The target is the Holliday junction resolvase RusA, a prophage-encoded endonuclease from Caulobacteraceae.

Target sequence: MEGLAFTIPGDPRGKGRPRATTIGGHARMFTDAKTATYENLVKLAAVHALAGRPPLDEPLSVRVAVRMVPAASHSAKKRAAMLDGAIAPTKLPDLDNVVKAVLDGCNKVAFRDDALIVRLSAAKRYAETPGVDVIIEPIRRAS

Starting minibinder, 72 residues: MVEVKIKNGRISMKEDGIEVFDMSLEDLIPFFKEHLLPNDGYEFDIPDDLEQITEYFRLNYAFYGKVIVEVD

Co-folded model of the target and the binder:
């Protein structure tokens, strides 16, 4: 199977904490609107990248690259250091929450089951444009 | 700049001229029915025609940029 690569546009968003509420005396969990909207975009980008192929169904390596834009208030010197990689992003959204939102959006769409992910890497960096780049590749045996 | 375009029975999204997705409504409707996450508490209406899909994108993605609807 060939791999899959796509970009999710816009400011990266992390998975919000599911909200518990009561309906008819029973607790239920709901995904907040911003998380759901972001995950739905992930699903659309993933299915488009599949180009008619079924969800990937073999052991997978996933790479997630999170691009954050420096705040407009920073000096030109600080902005250059941020874009250069000398200053890393250490503010919200948390990298692990962005990864969780991406993988939840991909599940059952890009791949049959997130249990297929046997290698996962992610990084957050400053960039000129916001977004999340996703690369999903089958694991190949060395020989 | 993100641009969402709905035309000729298709919907597409581009970021700075690069295609994020492009799907026919014929493919999108069953995809939404199977995969679309609810974004409200207890009830969820899955968009299943041109008008509802247009409204879904206007309400949820307008902050990315323009939503352009062209009639056949």
């Amino acid at each position: 199977m060939e791999g899959l690569a796509f970009t999710i546009p816009g400011d990266p968003r992390g998975k919000g904490r599911p909200r518990a509420t009561t309906i008819g005396g029973h607790a239920r969990m709901f995904t907040d609107a911003k998380t759901a909207t972001y995950e739905n975009l992930v699903k659309l980008a993933a299915v488009h990248a599949l180009a008619g192929r079924p969800p990937l169904d073999e052991p997978l390596s996933v790479r997630v690259a999170v691009r954050m834009v420096p705040a407009a208030s920073h000096s030109a010197k600080k902005r250059a250091a941020m874009l250069d990689g000398a200053i890393a992003p250490t503010k919200l959204p948390d990298l692990d929450n962005v990864v969780k939102a991406v993988l939840d959006g991909c599940n059952k769409v890009a791949f049959r089951d997130d249990a297929l992910i046997v290698r996962l890497s992610a990084a957050k960096r400053y960039a000129e444009t916001p977004g999340v780049d996703v690369i999903i590749e089958p694991i190949r045996r060395a020989s | 700049m993100v641009e969402v375009k709905i035309k000729n029975g298709r919907i597409s999204m581009k970021e700075d001229g690069i295609e994020v997705f492009d799907m026919s409504l014929e493919d999108l409707i069953p995809f939404f029915k199977e995969h679309l996450l609810p974004n409200d508490g207890y009830e969820f209406d899955i968009p299943d025609d041109l008008e509802q899909i247009t409204e879904y994108f206007r309400l949820n993605y307008a902050f990315y940029g323009k939503v352009i609807v062209e009639v056949d």

The site centres on a helical stretch of the target from Ala36 to His48, flanked by loop residues Pro9, Gly10, Lys108 and Val109. Target Leu41, Leu44 and Val47 offer nonpolar surface, while Thr37, Asn40 and His48 offer hydrogen bonds. All structures and binding outcomes here are computed, and none is measured experimentally.

Every change is made in the binder and judged against the reference, the best design so far.

## Design 1: position 37

Methionine goes in place of Leu37, a loop residue touching target Ala36, Glu39 and Lys43, with a backbone hydrogen bond to target Asn40. With methionine, predicted affinity stays about where it was. The backbone bond survives, which may matter more than the lost contact with target Lys43. The reference keeps leucine.

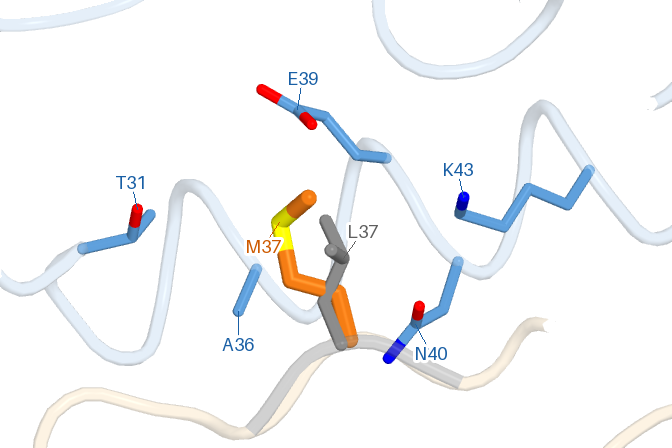
Methionine (orange) in place of Leu37 (gray), with target Ala36, Glu39, Asn40 and Lys43 in blue. Throughout, dashed lines are the polar contacts of just the one model drawn; the text counts only contacts that most of the models share.

## Design 2: positions 20 and 21

Tyrosine goes in place of Val20, which touches target Pro9, and serine in place of Phe21, which lies against target Leu44 and His48. I'd call this third-strand pair a heavy loser for predicted binding. No reliable pose emerges. Losing the phenyl ring is a plausible cause, but the changes cannot be separated. Both are dropped.

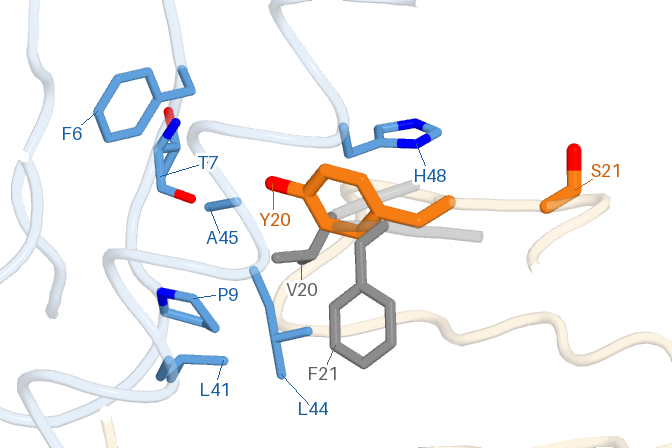
Tyrosine and serine in place of Val20 and Phe21, overlaid on the earlier pose near target Pro9, Leu44 and His48.

## Design 3: position 31

Tryptophan goes in place of Phe31, a first-helix residue nestled among target Lys43, Leu44, Val47 and Val109. What this does, basically, is sharply reduce predicted binding. The binder can no longer be placed with confidence, so poor accommodation of the larger ring in this design is only a guess. Phenylalanine stays.

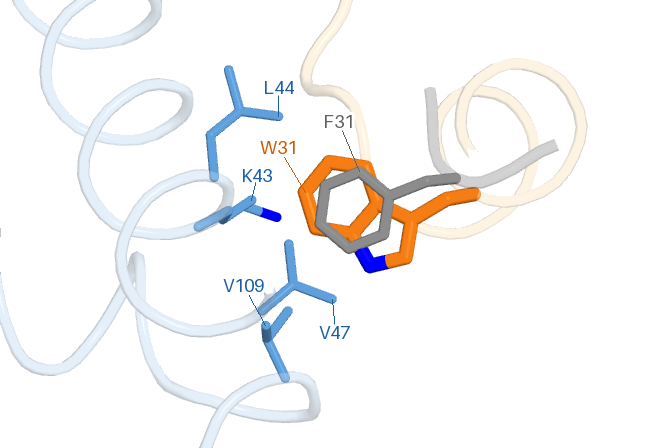
Tryptophan in place of Phe31, beside target Lys43, Leu44, Val47 and Val109.

## Design 4: position 63

Isoleucine goes in place of Phe63, a loop residue that grazes target Arg13. With isoleucine, predicted affinity rises. The new side chain has no consistent target contact, and binder Tyr42 loses target Phe30, so the contacts do not explain the gain. This becomes the reference.

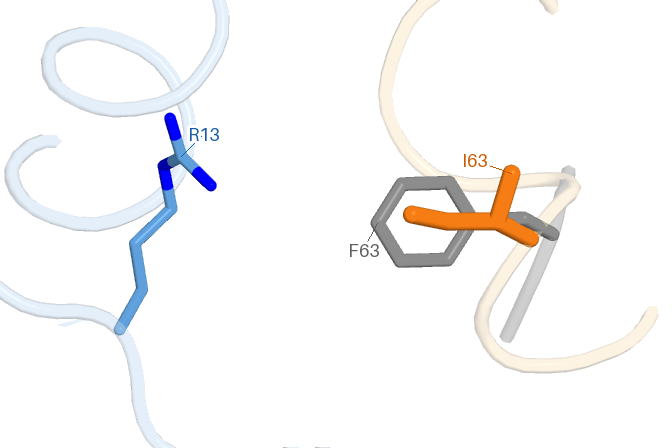
Isoleucine in place of Phe63, near target Arg13.

## Design 5: positions 2 and 60

Alanine goes in place of first-strand Val2, which touches target Pro9, and glutamine in place of second-helix Asn60, which hydrogen-bonds to target Thr37. I'd call the pair a loser for modelled binding. Glutamine keeps the bond, while alanine loses its contact. Either reduced packing or the longer amide could be responsible. Neither is kept.

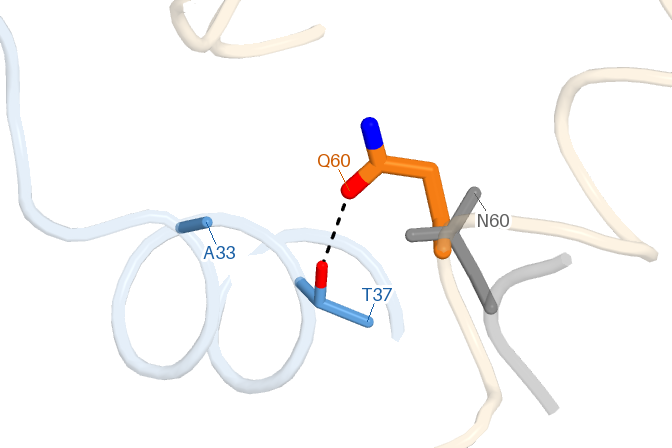
Glutamine in place of Asn60, near target Ala33 and Thr37.

## Design 6: position 64

Threonine goes in place of Tyr64, a loop residue resting on target Gly10. The effect is to reduce predicted binding. Threonine makes no lasting contact, probably because it is too short to reach the target loop, and binder Glu19 stops packing against target His48. Tyrosine stays.

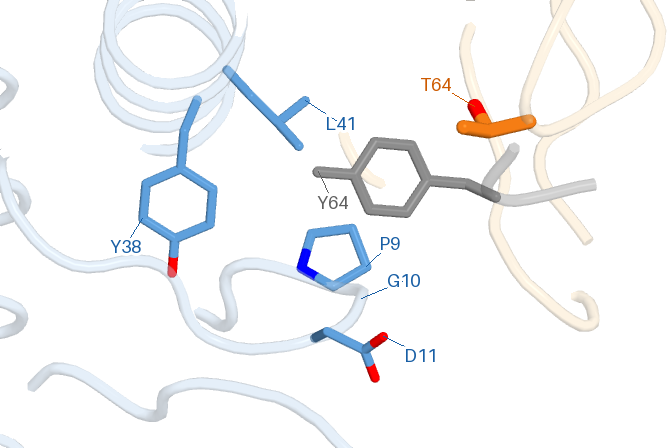
Threonine in place of Tyr64, near target Pro9, Gly10 and Leu41.

## Design 7: position 22

Lysine goes in place of third-strand Asp22, which has a backbone hydrogen bond to target His48. With lysine, computed affinity falls. The bond persists, though binder Phe32 loses target Leu44. The charge reversal may be unfavorable, but the local contacts show no clear cause. Aspartate stays.

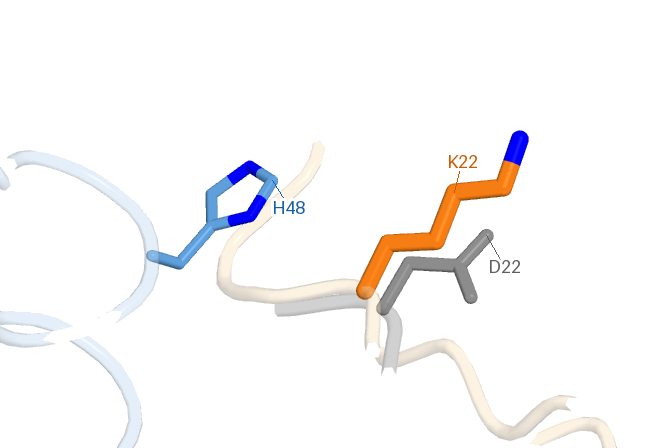
Lysine in place of Asp22, beside target His48.

## Design 8: position 23

Arginine goes in place of third-strand Met23, which brushes target Leu44 and Val47. I'd call arginine a big loser for predicted binding. It does lie against target Val47, but bringing a charge onto this nonpolar patch probably costs more than the contact returns. Methionine stays.

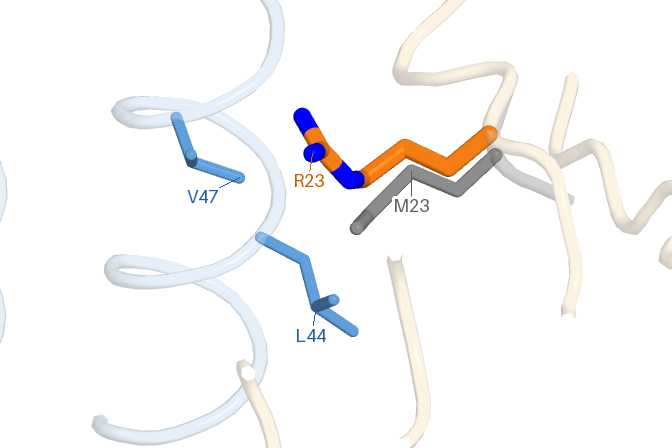
Arginine in place of Met23, near target Leu44 and Val47.

## Design 9: position 60

Histidine goes in place of Asn60, which both touches and hydrogen-bonds to target Thr37. What histidine does is greatly reduce modelled binding. The bond disappears and only a glancing contact remains, suggesting that the rigid ring fits less well than the small amide. Asparagine stays.

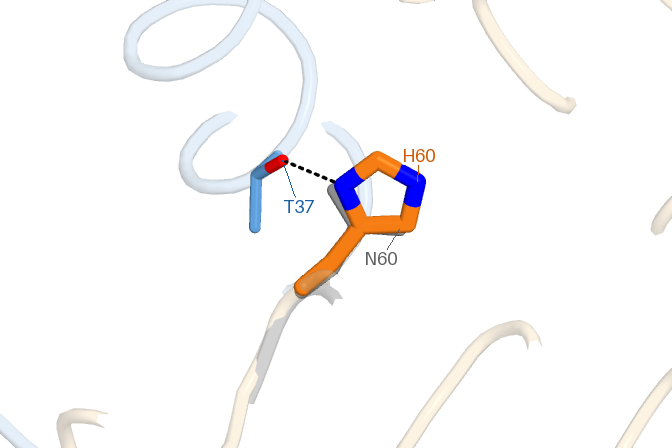
Histidine in place of Asn60, beside target Thr37.

## Design 10: position 15

Leucine goes in place of second-strand Glu15, which sits against target Pro9. With leucine, predicted affinity rises sharply. It touches target Pro9 and Leu41, a nonpolar surface that likely suits it better than a carboxylate. Binder Ile18 now reaches target Pro9, and binder Val20 adds target Leu41 and Leu44. Some contacts go, including the hydrogen bond from binder Asn60 to target Thr37. This becomes the reference.

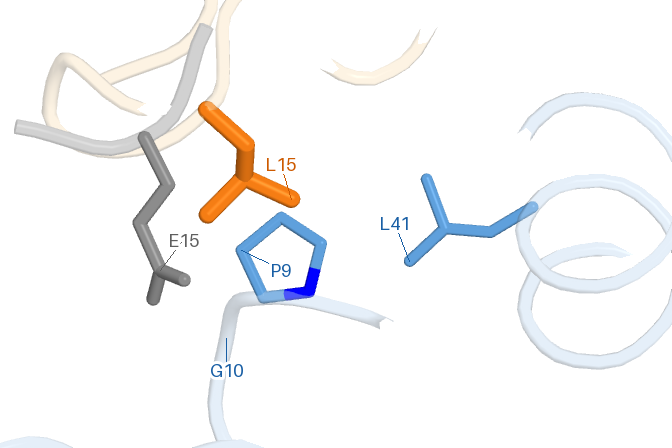
Leucine in place of Glu15, with the old binder overlaid on the new pose near target Pro9, Gly10 and Leu41.

## Design 11: position 57

Methionine goes in place of second-helix Phe57, which contacts target Leu44. I'd call methionine a loser for computed binding. It finds no stable partner on the target, and binder Met13, Tyr61 and Ile63 also lose interactions. The rigid ring may brace this whole face. Phenylalanine stays.

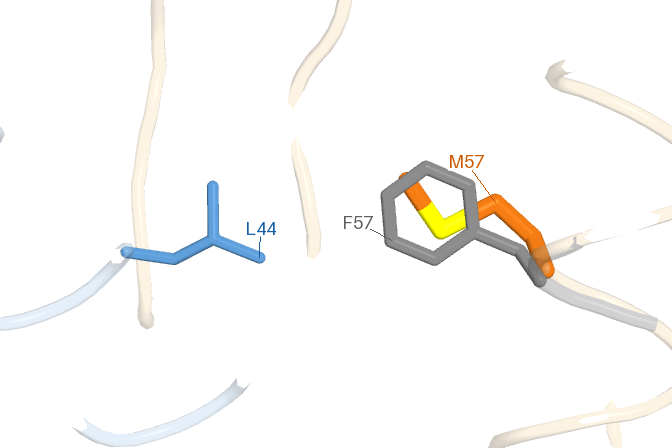
Methionine in place of Phe57, near target Leu44.

## Design 12: positions 15 and 36

Isoleucine goes in place of Leu15, which touches target Pro9 and Leu41, and phenylalanine in place of first-helix Leu36, which touches target Asn40. What the pair does, basically, is reduce predicted binding. Both positions keep their partners, but losses elsewhere include binder Glu19's hydrogen bond to target His48. Altered shape at either position may shift the fit. Both leucines stay.

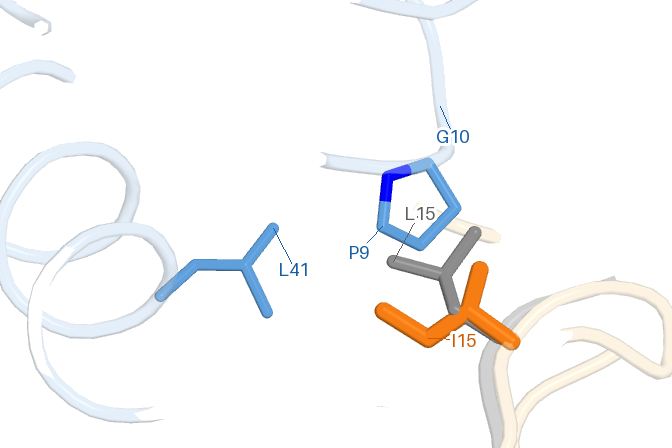
Isoleucine in place of Leu15, near target Pro9, Gly10 and Leu41.

## Design 13: position 21

Asparagine goes in place of Phe21, whose ring meets target Leu44 and His48. With asparagine, expected affinity falls steeply. No dependable pose is found, as in the design carrying serine here. Both results suggest that a small polar group cannot replace the ring's packing. Phenylalanine stays.

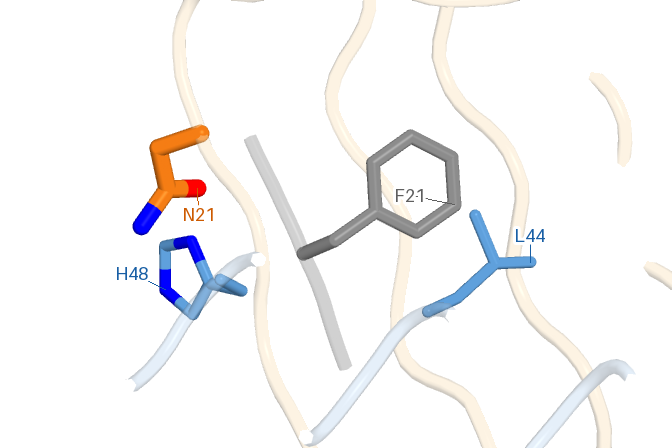
Asparagine in place of Phe21, overlaid on the earlier pose near target Leu44 and His48.

## Design 14: position 31

Tryptophan again goes in place of Phe31, which still touches target Lys43, Leu44, Val47 and Val109. This time I'd call it neutral for predicted binding. Tryptophan keeps all those partners. The binder now carries Leu15 and Ile63, which may anchor it well enough to tolerate the larger ring. The reference keeps phenylalanine.

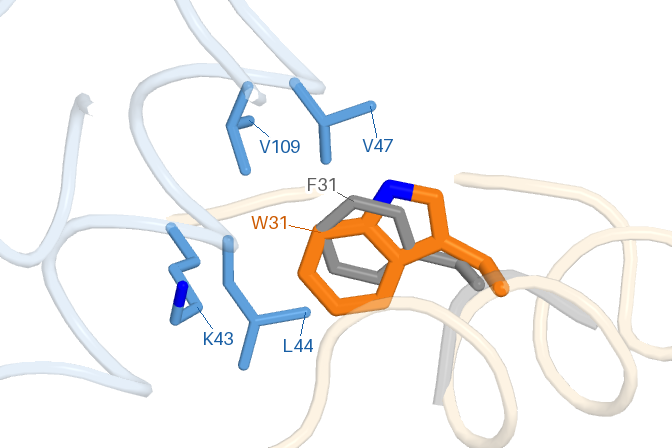
Tryptophan in place of Phe31, among target Lys43, Leu44, Val47 and Val109.

## Design 15: positions 19 and 40

Leucine goes in place of third-strand Glu19, which hydrogen-bonds to target His48, and serine in place of loop residue Asp40, which skims target Phe30. What the pair does is boost predicted binding. Leucine only grazes target His48, and serine only grazes target Asn40. However, binder His35 and Leu36 gain backbone hydrogen bonds to target Lys43 and Asn40 respectively, while some packing elsewhere is lost. The benefit may come from a resettling of the first helix, and neither change can be credited alone. This becomes the reference.

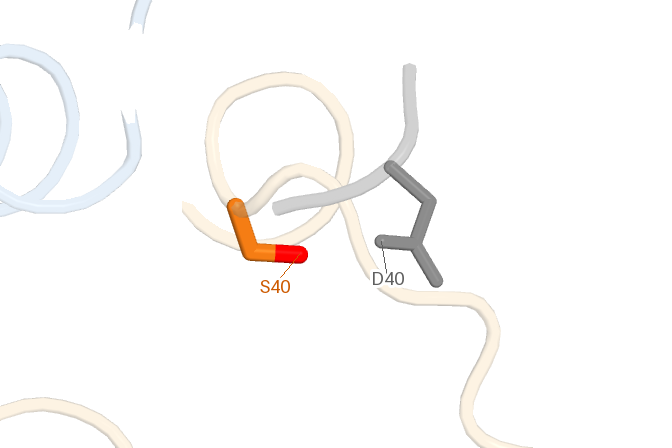
Serine in place of Asp40, with the old binder overlaid on the new pose and no target residue near enough to draw.

## Design 16: position 35

Asparagine goes in place of first-helix His35, which touches target Lys108 and Val109 and has a backbone hydrogen bond to target Lys43. With asparagine, modelled affinity is about unchanged. The bond remains while the packing disappears, suggesting that the ring adds little. The reference keeps histidine.

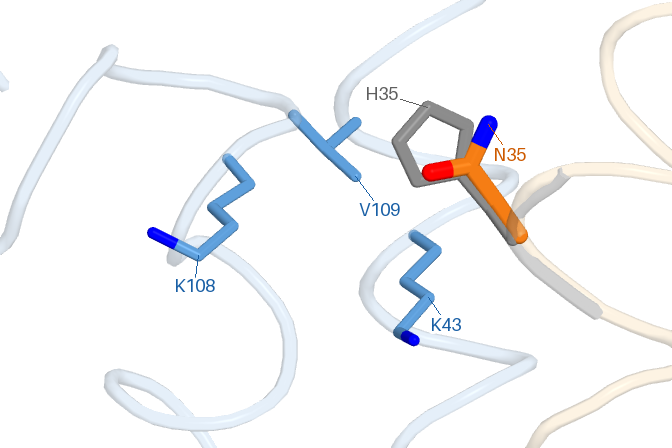
Asparagine in place of His35, near target Lys43, Lys108 and Val109.

## Design 17: position 36

Tyrosine goes in place of Leu36, which fits against target Asn40, Lys43 and Leu44 and has a backbone hydrogen bond to that asparagine. I'd call tyrosine a major loser for predicted binding. Only a faint contact with target Asn40 remains, and binder Asn39 loses its hydrogen bonds to the target. A ring may be too bulky here, which is also consistent with the earlier pair containing phenylalanine. Leucine stays.

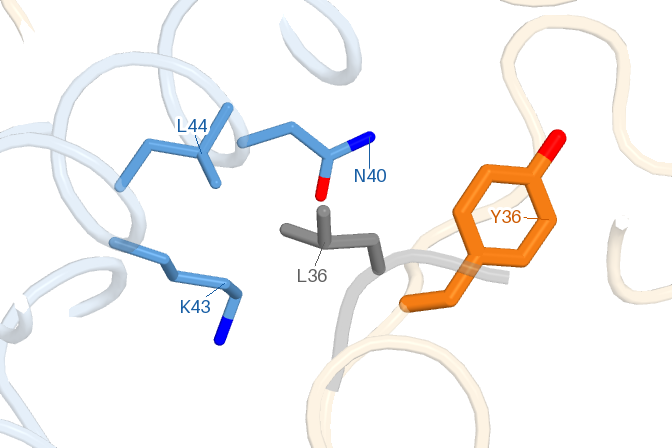
Tyrosine in place of Leu36, near target Asn40, Lys43 and Leu44.

## The best design

Design 15 is the overall best, predicted to bind far better than the start. It carries leucine in place of both Glu15 and Glu19, serine in place of Asp40, and isoleucine in place of Phe63.

Final sequence: MVEVKIKNGRISMKLDGILVFDMSLEDLIPFFKEHLLPNSGYEFDIPDDLEQITEYFRLNYAIYGKVIVEVD

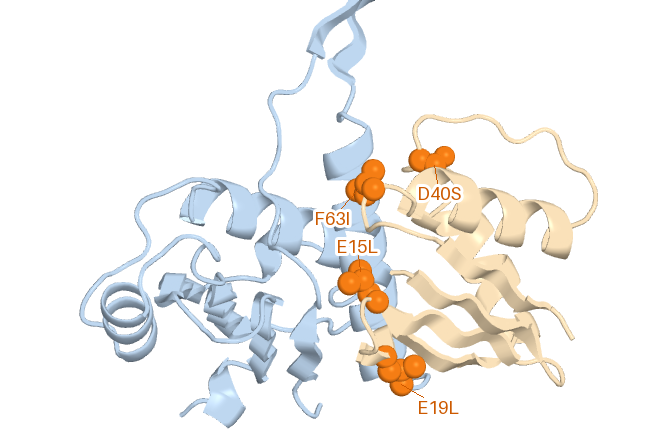
The final complex, with the target pale blue, the binder pale orange and side chains that differ from the start as orange spheres.

## What the target wants

The predictions favor nonpolar cover over target Pro9, Leu41, Leu44 and Val47. On the binder, that means leucine at 15, supported by Ile18 and Val20, with phenylalanine at 21 and 57 and methionine at 23. Phenylalanine is the safer choice at 31, where tolerance of tryptophan depends on the rest of the binder.

Around target Asn40 and Lys43, they favor leucine at binder position 36, backbone hydrogen bonds at 35 and 36, and polar partners in binder Asn39 and Tyr56. They also prefer binder Asp22, Asn60, Ile63, Tyr64 and the pairing of Leu19 with Ser40, although contacts explain these only partly.

The changes to avoid, by these predictions, are charge at binder position 15 or 23, small polar residues at 21, lysine at 22, tyrosine at 36, histidine at 60, and loss of the ring at 57 or 64.